Side-chain recognition between an antibody Fv and a bacterial phosphotransferase

The target was a phosphotransferase family protein from Exiguobacterium, possibly a single domain of it: MNKEKTGATATVMTISDERVRKYFQASIEKQRITQEFRMLEELERTAIPTPNVYAVELEDSPFIEMQRVDGSELLELFEPERITDFLNAFATLHQRIHQQQSRVAPEWYDVTEHKIRHLSLELRLKAERLLQTLYVPQQQGLLHGDFHFQNILVTADETFVVIDWHDATTGPPIADVARTLLLLRTAGETTVYLSLIHISEPTR

The starting antibody Fv, numbered sequentially along each chain, was: VH: DVQLKQSGSSLVQPSQSLSVTCTVSGFPLILHNIHWVRQSPGKGLEWLGVIYVLGTLRYNAAFISRLSITKDNSKSQVFFKMNSLQARDTAIYYCARGVGRGTGHSAMDYWGQGTSVTVSS VL: DIQVTQTPSSLSASLGGKVTITCKTSQDKNNRIAWYQHKPGKGPRLLIHYASILEPGIPSRFSGSGSGRDYSFSISNLEPEDIATYYCLQGRRLATFGGGTKLEIK

Co-folded model of the target and the binder:
Amino acid sequence: MNKEKTGATATVMTISDERVRKYFQASIEKQRITQEFRMLEELERTAIPTPNVYAVELEDSPFIEMQRVDGSELLELFEPERITDFLNAFATLHQRIHQQQSRVAPEWYDVTEHKIRHLSLELRLKAERLLQTLYVPQQQGLLHGDFHFQNILVTADETFVVIDWHDATTGPPIADVARTLLLLRTAGETTVYLSLIHISEPTR
Amino acid sequence: DVQLKQSGSSLVQPSQSLSVTCTVSGFPLILHNIHWVRQSPGKGLEWLGVIYVLGTLRYNAAFISRLSITKDNSKSQVFFKMNSLQARDTAIYYCARGVGRGTGHSAMDYWGQGTSVTVSS
Amino acid sequence: DIQVTQTPSSLSASLGGKVTITCKTSQDKNNRIAWYQHKPGKGPRLLIHYASILEPGIPSRFSGSGSGRDYSFSISNLEPEDIATYYCLQGRRLATFGGGTKLEIK
């Protein structure tokens, strides 16, 4: 049976019990596809659970071939009586990502500065000033860039597998936390997440 | 770095209960499964049960009526209780960390030192 | 009701030799088979995960293979420290150990 899952930039197709192909829309740049592939290769050598990756194809119907993760999205397993444990595990996993170093992910500062260039001059100058105040070279780590409940798959043994690494960067963890808080506002989970990040793990 | 430290050995009278505390360090308990396994004289290794990341419990059917596993993520502790012990329950009891590799495989990579339990006949 | 049959129950082999242990399951396990070494007075040691993935720090003379219901574990270039009992373990949500294989080196 064909098992298909479509996201904003890609469609995931099951090709066997152990493998999927993530097919990218034609509008997605080949460089971004290659970057995601290289990111997944690097992550295979870390303690962060991610799908193993096998091949990348850039011509015709571009895809990345990777491990099929036999699991459910984290949000599908949500139970109100377990909300604190769900959010604690989610926050702890996010902090564990930030403890990794990456040679593959582009610099968050550079990516953000490039995006700012498309603003009007007035907004660009304000954003560039703010970006300089956010420069914290001693607090650098791997950033996911799109960390939310739909990007975590939970396997039968309840391992949390993190997917969709195409926005990954290296930079200050606070930028990644802020991005996640913005994403969670549409779900109404922001206050609980902030509470759990302050309580659940001491910083090192 | 990764450690699972178990509470000490016990001499238990028949029909009494066993309680073992497994305290973990070097990894966050909230992200990892903790399994319980015993090694009996003459029988080898027996898988007893597991507490999963989100608190879901799975027990070996032969022990389900006698086992209770709980955890406290804030203390990094897992609590194992087995009731109604008999002489055949004499064994070394282990806690062990699930591999957590995204393969969907209930296997264990790091083990506690073991808790030797003797049930007097 | 998953049955796991591990054979043989004991082995005797020479230093430098090779041994093979098999693990058969009553149902297709899709490579959810692990192999453990267990020595007296020590906790079990994971050697191989997911049928064939060698664990960090385990020498390459240990290997695993198989699929479906039939899985094998081999040790080549046997060394004195390989004297142990070996177990397969299968499982997804639940787990079951095989009966074990005692390895002696003559």
């Amino acid at each position: 049976m064909n098992k298909e899952k479509t996201g904003a930039t890609a469609t995931v197709m099951t090709i066997s019990d152990e493998r999927v192909r993530k097919y990218f829309q034609a509008s997605i740049e080949k460089q971004r596809i290659t970057q995601e592939f290289r990111m997944l290769e690097e992550l295979e050598r870390t303690a962060i659970p991610t799908p193993n990756v096998y091949a990348v194809e850039l011509e015709d119907s571009p895809f990345i071939e990777m491990q099929r993760v036999d699991g459910s999205e984290l949000l599908e397993l949500f139970e109100p009586e377990r909300i604190t444990d769900f959010l604690n595990a989610f926050a702890t996993l996010h902090q564990r990502i930030h403890q990794q170093q990456s040679r593959v992910a582009p610099e968050w500062y550079d990516v953000t500065e490039h995006k700012i260039r498309h603003l009007s001059l007035e907004l660009r100058l304000k954003a560039e000033r703010l970006l300089q105040t956010l420069y914290v070279p001693q607090q650098q780590g791997l950033l996911h860039g799109d960390f939310h409940f739909q990007n975590i798959l939970v396997t039968a043994d309840e391992t949390f597998v993190v997917i969709d690494w195409h926005d990954a960067t290296t930079g200050p963890p606070i930028a990644d936390v802020a991005r996640t808080l913005l994403l969670l506002r549409t779900a109404g989970e922001t206050t609980v997440y902030l509470s759990l990040i302050h309580i659940s793990e001491p910083t090192r | 770095d990764v450690q699972l430290k178990q509470s000490g050995s016990s001499l238990v009278q028949p029909s009494q209960s066993l309680s073992v505390t497994c305290t973990v360090s070097g990894f966050p308990l909230i992200l990892h499964n903790i399994h319980w396994v015993r090694q009996s004289p003459g029988k080898g290794l027996e898988w007893l049960g597991v507490i999963y990341v989100l608190g879901t419990l799975r027990y070996n059917a032969a022990f389900i009526s006698r086992l209770s596993i709980t955890k406290d993520n804030s203390k990094s502790q897992v609590f194992f209780k087995m009731n109604s012990l008999q002489a055949r329950d004499t064994a070394i009891y282990y806690c062990a960390r699930g591999v957590g590799r995204g393969t969907g495989h209930s296997a264990m990579d790091y083990w506690g030192q073991g808790t030797s339990v003797t049930v007097s006949s | 009701d998953i049955q796991v049959t591990q054979t043989p129950s004991s082995l005797s082999a020479s230093l430098g030799g090779k041994v093979t242990i098999t693990c058969k399951t009553s149902q297709d396990k899709n490579n959810r088979i692990a192999w453990y070494q267990h020595k007296p007075g020590k906790g079990p040691r994971l050697l191989i995960h997911y049928a064939s993935i060698l664990e960090p720090g385990i020498p390459s003379r240990f290997s695993g293979s198989g699929s479906g219901r039939d899985y094998s574990f081999s040790i080549s270039n046997l060394e004195p420290e390989d004297i142990a009992t070996y177990y397969c373990l299968q499982g997804r949500r639940l787990a079951t150990f095989g009966g074990g294989t005692k390895l002696e080196i003559k």

Binder residues are marked heavy or light here; unmarked residues are the target's. The site joined a helical face bearing Ala89, Thr92, Leu93 and Arg96 to a loop and strand running from Ala156 to Val161, both met by the heavy chain. The light chain reached Glu18 and Asp70. All structures and binding effects were computed, not measured.

The first mutant changed heavy valine 53 to alanine and heavy threonine 103 to asparagine. The valine had packed against Glu158 and Phe160, while the threonine grazed Gln67. Relative to the starting design, predicted binding was essentially unchanged, and neither mutation was kept. The alanine retained only Phe160, whereas the asparagine lay against Gln67 and hydrogen-bonded to the backbone of Arg68 and Asp70. Gains and losses may have cancelled.

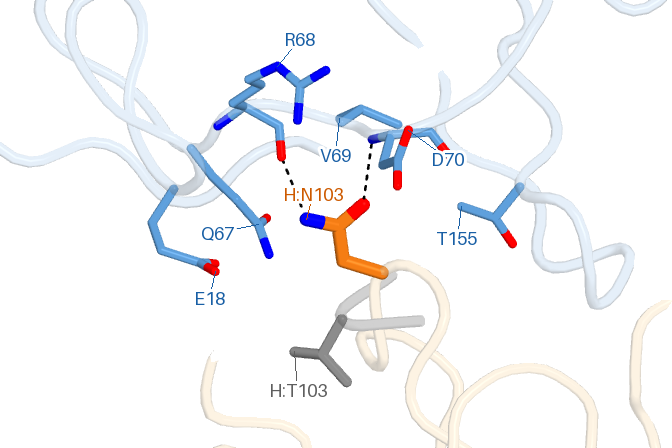
Heavy threonine 103 to asparagine near Gln67, Arg68 and Asp70, with the old side chain gray, the new one orange and target residues blue. Each close-up shows one of several predicted models, with close polar atoms joined by dashes; the text goes by what most predictions agree on, which may be fewer bonds.

Next came heavy isoleucine 30 to threonine and heavy glycine 100 to aspartate. The isoleucine had covered Asn88, Ala89 and Thr92; the glycine had skimmed Pro49 and Thr159. Modelled binding seemed weaker than for the best design so far. The threonine traded that packing for a hydrogen bond to Thr92, and the aspartate bonded to Thr155 but sat near Asp157. Lost nonpolar contact and charge repulsion were both plausible costs.

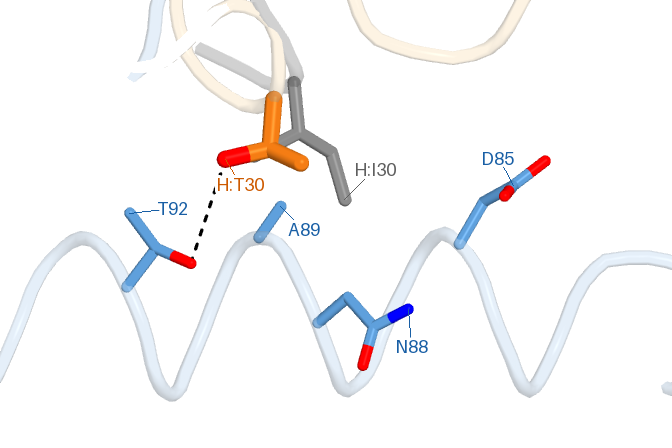
Heavy isoleucine 30 to threonine beside Asn88, Ala89 and Thr92.

Heavy glycine 100 to arginine was paired with light tyrosine 50 to asparagine, replacing the glycine near Pro49 and a hydrogen-bond partner of Glu18. The Fv ended up a far weaker predicted binder. No reliable docked arrangement emerged, so contacts offered no explanation, although heavy position 100 may have had little room for a side chain.

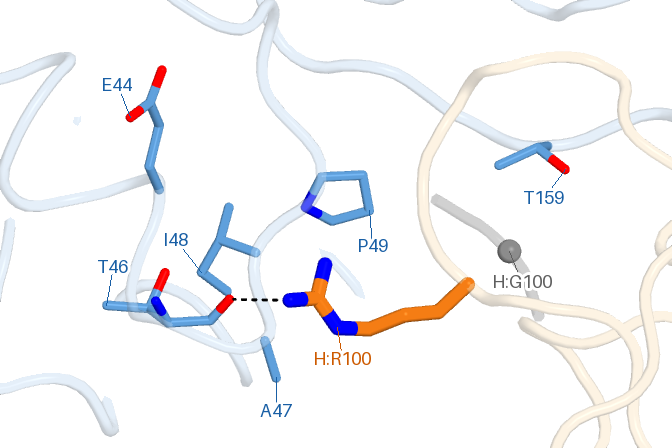
Heavy glycine 100 to arginine, shown with Pro49 and Thr159.

Another mutant carried heavy leucine 54 to proline and light arginine 93 to lysine. The leucine had packed on Phe86, Glu158 and Phe160, its backbone hydrogen-bonding to Arg82 and Glu158; the arginine only brushed Ala156. Against the best design so far, computed binding deteriorated sharply. The lysine remained peripheral, but the proline lost both hydrogen bonds and the Phe160 contact. Proline lacks an amide hydrogen and constrains the backbone, making it the likelier cause.

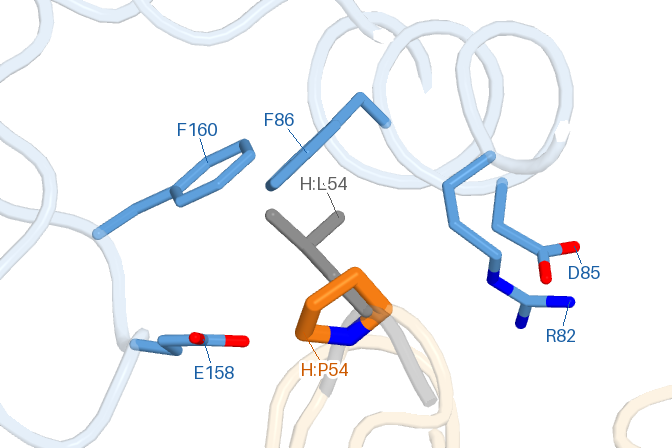
Heavy leucine 54 to proline among Arg82, Phe86, Glu158 and Phe160.

Heavy tyrosine 52 to leucine came with heavy arginine 58 to lysine. The tyrosine had rested on Asp157 and Glu158, and the arginine had no stable partner on the target. Predicted binding strength was higher, and this mutant became the best design so far. The leucine kept both contacts and the lysine made none. Elsewhere, heavy Arg101 engaged Pro49 and Thr50, while light Tyr50 released Glu18. The smaller leucine may have let the loops settle differently, but neither mutation was tested alone.

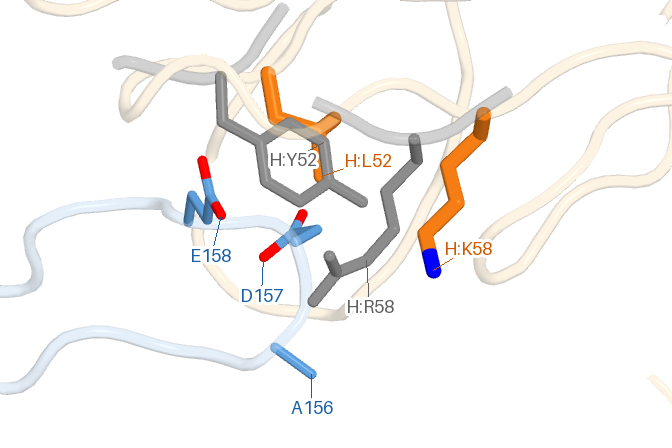
Heavy tyrosine 52 to leucine and heavy arginine 58 to lysine, with Asp157 and Glu158.

On that background, heavy leucine 54 to aspartate was combined with heavy arginine 101 to tyrosine. The leucine had held Arg82, Glu158 and Phe160; the arginine had packed on Glu44 and Pro49 and hydrogen-bonded to Thr50 and nearby backbone. The pair gave a much weaker binder in the prediction, with no dependable pose. A carboxylate would probably sit poorly beside Glu158 and Phe160, and tyrosine could hardly reproduce arginine's hydrogen bonds.

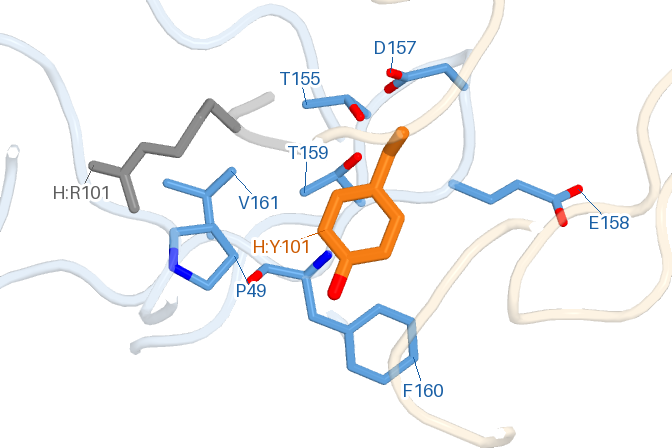
Heavy arginine 101 to tyrosine, with the mutant laid onto the earlier design's pose and Pro49 and Thr159 drawn.

Heavy leucine 52 to phenylalanine and heavy leucine 54 to methionine altered the residues lying on Asp157 and Glu158 and on Glu158 and Phe160, respectively. Relative to the best design so far, predicted binding fell steeply. Both replacements preserved their contacts, and although heavy Arg101 left Pro49 and Thr50, the light chain gained polar bonds. The contacts did not explain so large a decline.

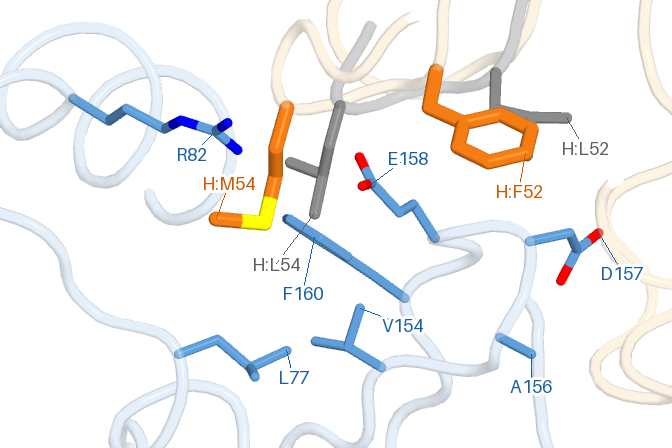
Heavy leucine 54 to methionine and heavy leucine 52 to phenylalanine near Arg82, Asp157, Glu158 and Phe160.

Heavy glycine 102 to alanine was then joined by light arginine 93 to threonine. The glycine backbone had hydrogen-bonded to Gln67, and the arginine had made no lasting contact. Computed binding seemed stronger, and both mutations entered the best design so far. The alanine gave up Gln67 and packed on Val161, while the threonine settled against Ala156 and Asp157. Heavy Val53 gained a backbone bond to Glu158 and light Tyr50 regained Glu18, though heavy Arg101 lost contacts. Close packing by either short side chain could have contributed.

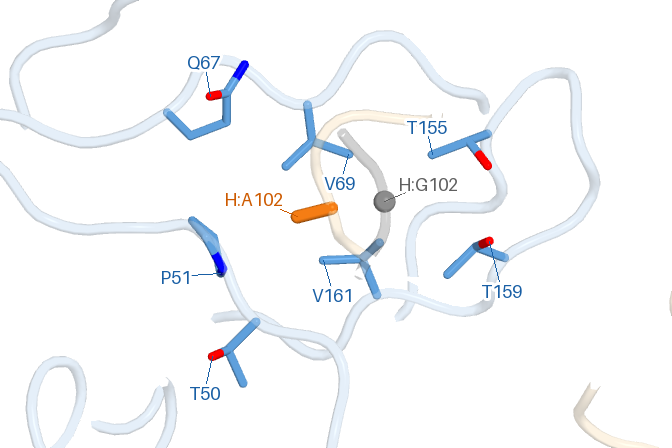
Heavy glycine 102 to alanine near Gln67 and Val161.

The following mutant had heavy valine 53 to proline and light asparagine 30 to serine. The valine had packed on Glu158 and Phe160 and the asparagine on Glu18, each also making a hydrogen bond. The Fv was predicted to bind about as well as the best design so far, which was retained. Both bonds vanished but the packing survived, and heavy Asn33 gained a bond to Asp157. The lost bonds were apparently dispensable or compensated.

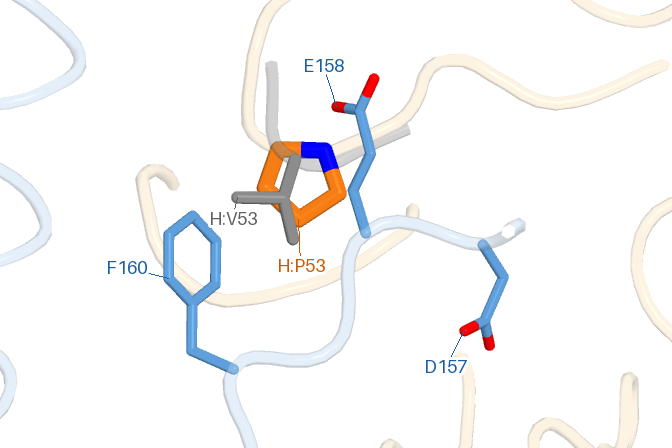
Heavy valine 53 to proline beside Glu158 and Phe160.

Light asparagine 30 to serine recurred with heavy histidine 32 to phenylalanine. The old residues had each packed against and hydrogen-bonded to one partner, Glu18 and Arg96 respectively. Modelled binding held roughly steady, and neither mutation was adopted. The serine scarcely reached Glu18, while the phenylalanine still lay against Arg96. Aromatic rings associate well with arginine, which may have offset the missing bond.

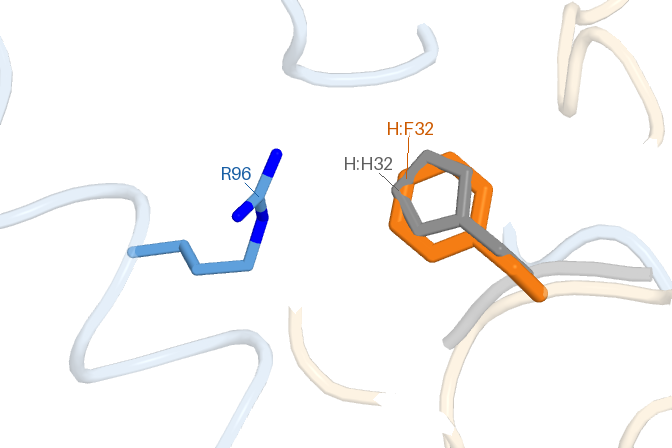
Heavy histidine 32 to phenylalanine beside Arg96.

Heavy asparagine 33 to arginine accompanied the reversion of heavy leucine 52 to tyrosine. The asparagine had bonded to the backbone of Asp157, and the leucine had packed on Asp157 and Glu158. Expected binding strength was lower than for the best design so far. The arginine formed a salt bridge with Asp157 and the tyrosine kept the packing, but light Thr93 lost Asp157. Two larger side chains may have crowded this loop.

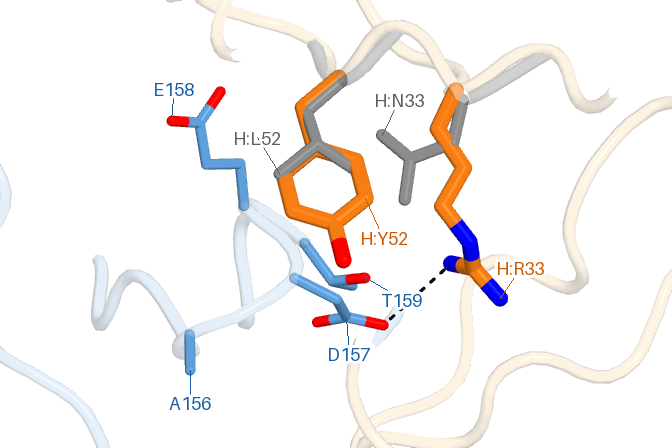
Heavy leucine 52 to tyrosine and heavy asparagine 33 to arginine around Asp157 and Glu158.

Heavy threonine 56 to asparagine and heavy alanine 102 to glutamine replaced a hydrogen-bond partner of Glu158 and the methyl group resting on Val161. The result was a weaker predicted binder. The asparagine kept its bond and added packing, whereas the glutamine abandoned Val161 to bond with Asn52. Exchanging that nonpolar contact for a flexible polar one was the more likely cost.

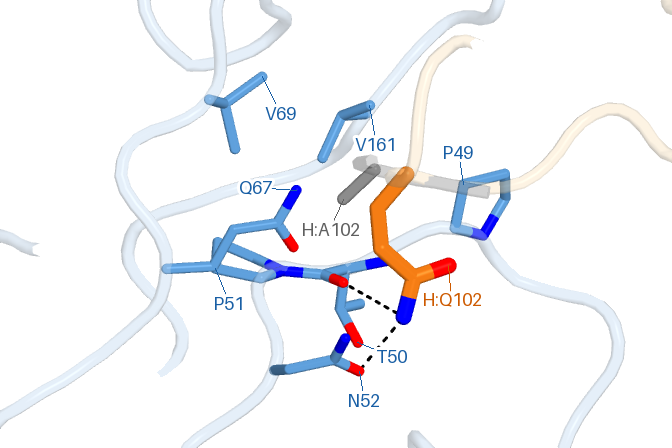
Heavy alanine 102 to glutamine near Asn52 and Val161.

Heavy leucine 52 to phenylalanine returned alongside heavy histidine 105 to tyrosine. The leucine had lain on Asp157 and Glu158, and the histidine had just reached Asp157. Predicted binding stayed about level, so the best design so far stood. Both replacements made similar contacts, although light Arg32 lost its salt bridge to Glu18. This tolerance of phenylalanine cast suspicion on heavy Met54 in the earlier pairing, though the backgrounds differed.

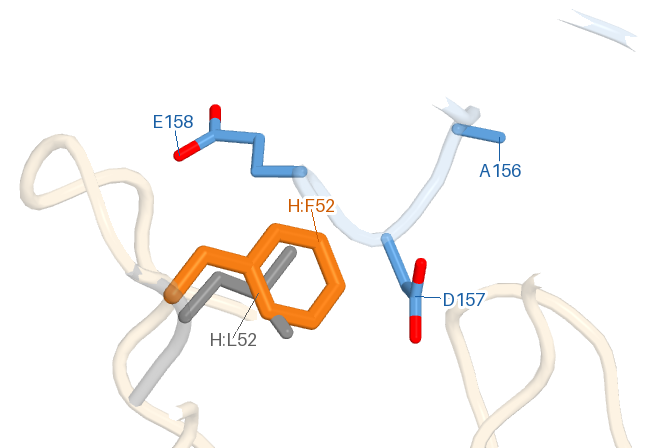
Heavy leucine 52 to phenylalanine beside Asp157 and Glu158.

Heavy leucine 31 to tyrosine was made with light arginine 32 to tyrosine. The leucine had nestled against Ala89, Thr92 and Leu93, and the arginine had paired with Glu18. Modelled binding seemed far weaker than for the best design so far. Heavy Tyr31 shifted to Pro49, Leu93 and Arg96 and bonded to the Ala47 backbone, heavy His32 lost Arg96, and light Tyr32 found no steady partner. Since the salt bridge had been lost before without evident penalty, excess bulk against the helix seemed the likelier cause.

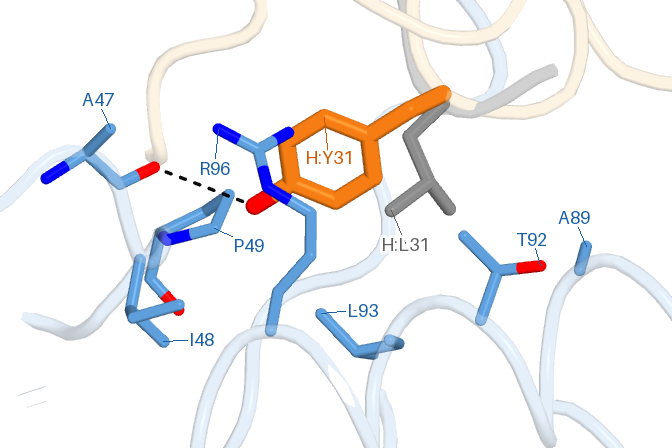
Heavy leucine 31 to tyrosine among Pro49, Ala89, Thr92, Leu93 and Arg96.

Heavy arginine 101 to tyrosine was also tried with heavy glycine 104 to alanine. Here the arginine only skirted Thr159, and the glycine Thr155 and Asp157. These mutations left a much weaker predicted binder. The tyrosine lay on Thr92 and Arg96, the alanine met Thr159, and light Asn30 and light Tyr50 both lost Glu18. A reshaped loop may have shifted the whole Fv.

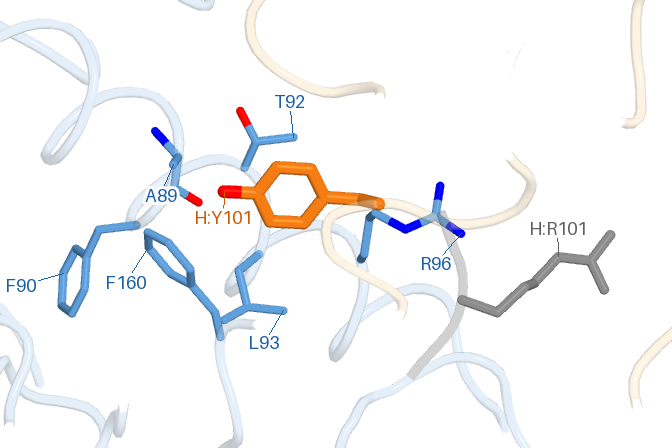
Heavy arginine 101 to tyrosine near Thr92 and Arg96, with the old binder laid onto the new pose.

The best design overall combined heavy tyrosine 52 to leucine, heavy arginine 58 to lysine, heavy glycine 102 to alanine and light arginine 93 to threonine. It was predicted to bind better than the start, through a confidently modelled interface. Its sequence was: VH: DVQLKQSGSSLVQPSQSLSVTCTVSGFPLILHNIHWVRQSPGKGLEWLGVILVLGTLKYNAAFISRLSITKDNSKSQVFFKMNSLQARDTAIYYCARGVGRATGHSAMDYWGQGTSVTVSS VL: DIQVTQTPSSLSASLGGKVTITCKTSQDKNNRIAWYQHKPGKGPRLLIHYASILEPGIPSRFSGSGSGRDYSFSISNLEPEDIATYYCLQGRTLATFGGGTKLEIK

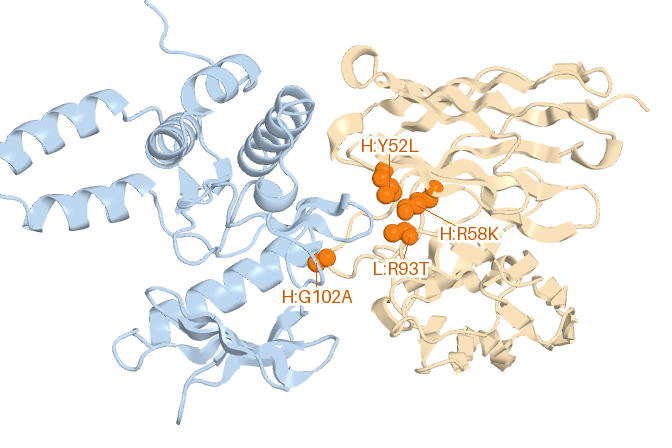
The final complex, with the target pale blue, the binder pale orange and side chains differing from the start as orange spheres.

Although every mutation came paired, the predictions broadly favored compact, close-packing side chains. The helical face was best served by aliphatic heavy Ile30 and heavy Leu31, with a ring at heavy position 32 against Arg96. Glu158 and Phe160 favored heavy Leu54, its backbone bonded to Arg82 and Glu158. Around Asp157, the preferred partners were heavy Asn33, heavy Leu52 (phenylalanine was tolerated) and short light Thr93, while Val161 suited the methyl of heavy Ala102. Individual bonds to Glu18 appeared less essential.

The predictions argued against mutants that replaced heavy Leu54, put tyrosine at heavy position 31 or 101, placed a charged side chain at heavy position 100, or lengthened heavy Asn33 or heavy Ala102. A new hydrogen bond or salt bridge was no assurance of stronger predicted binding.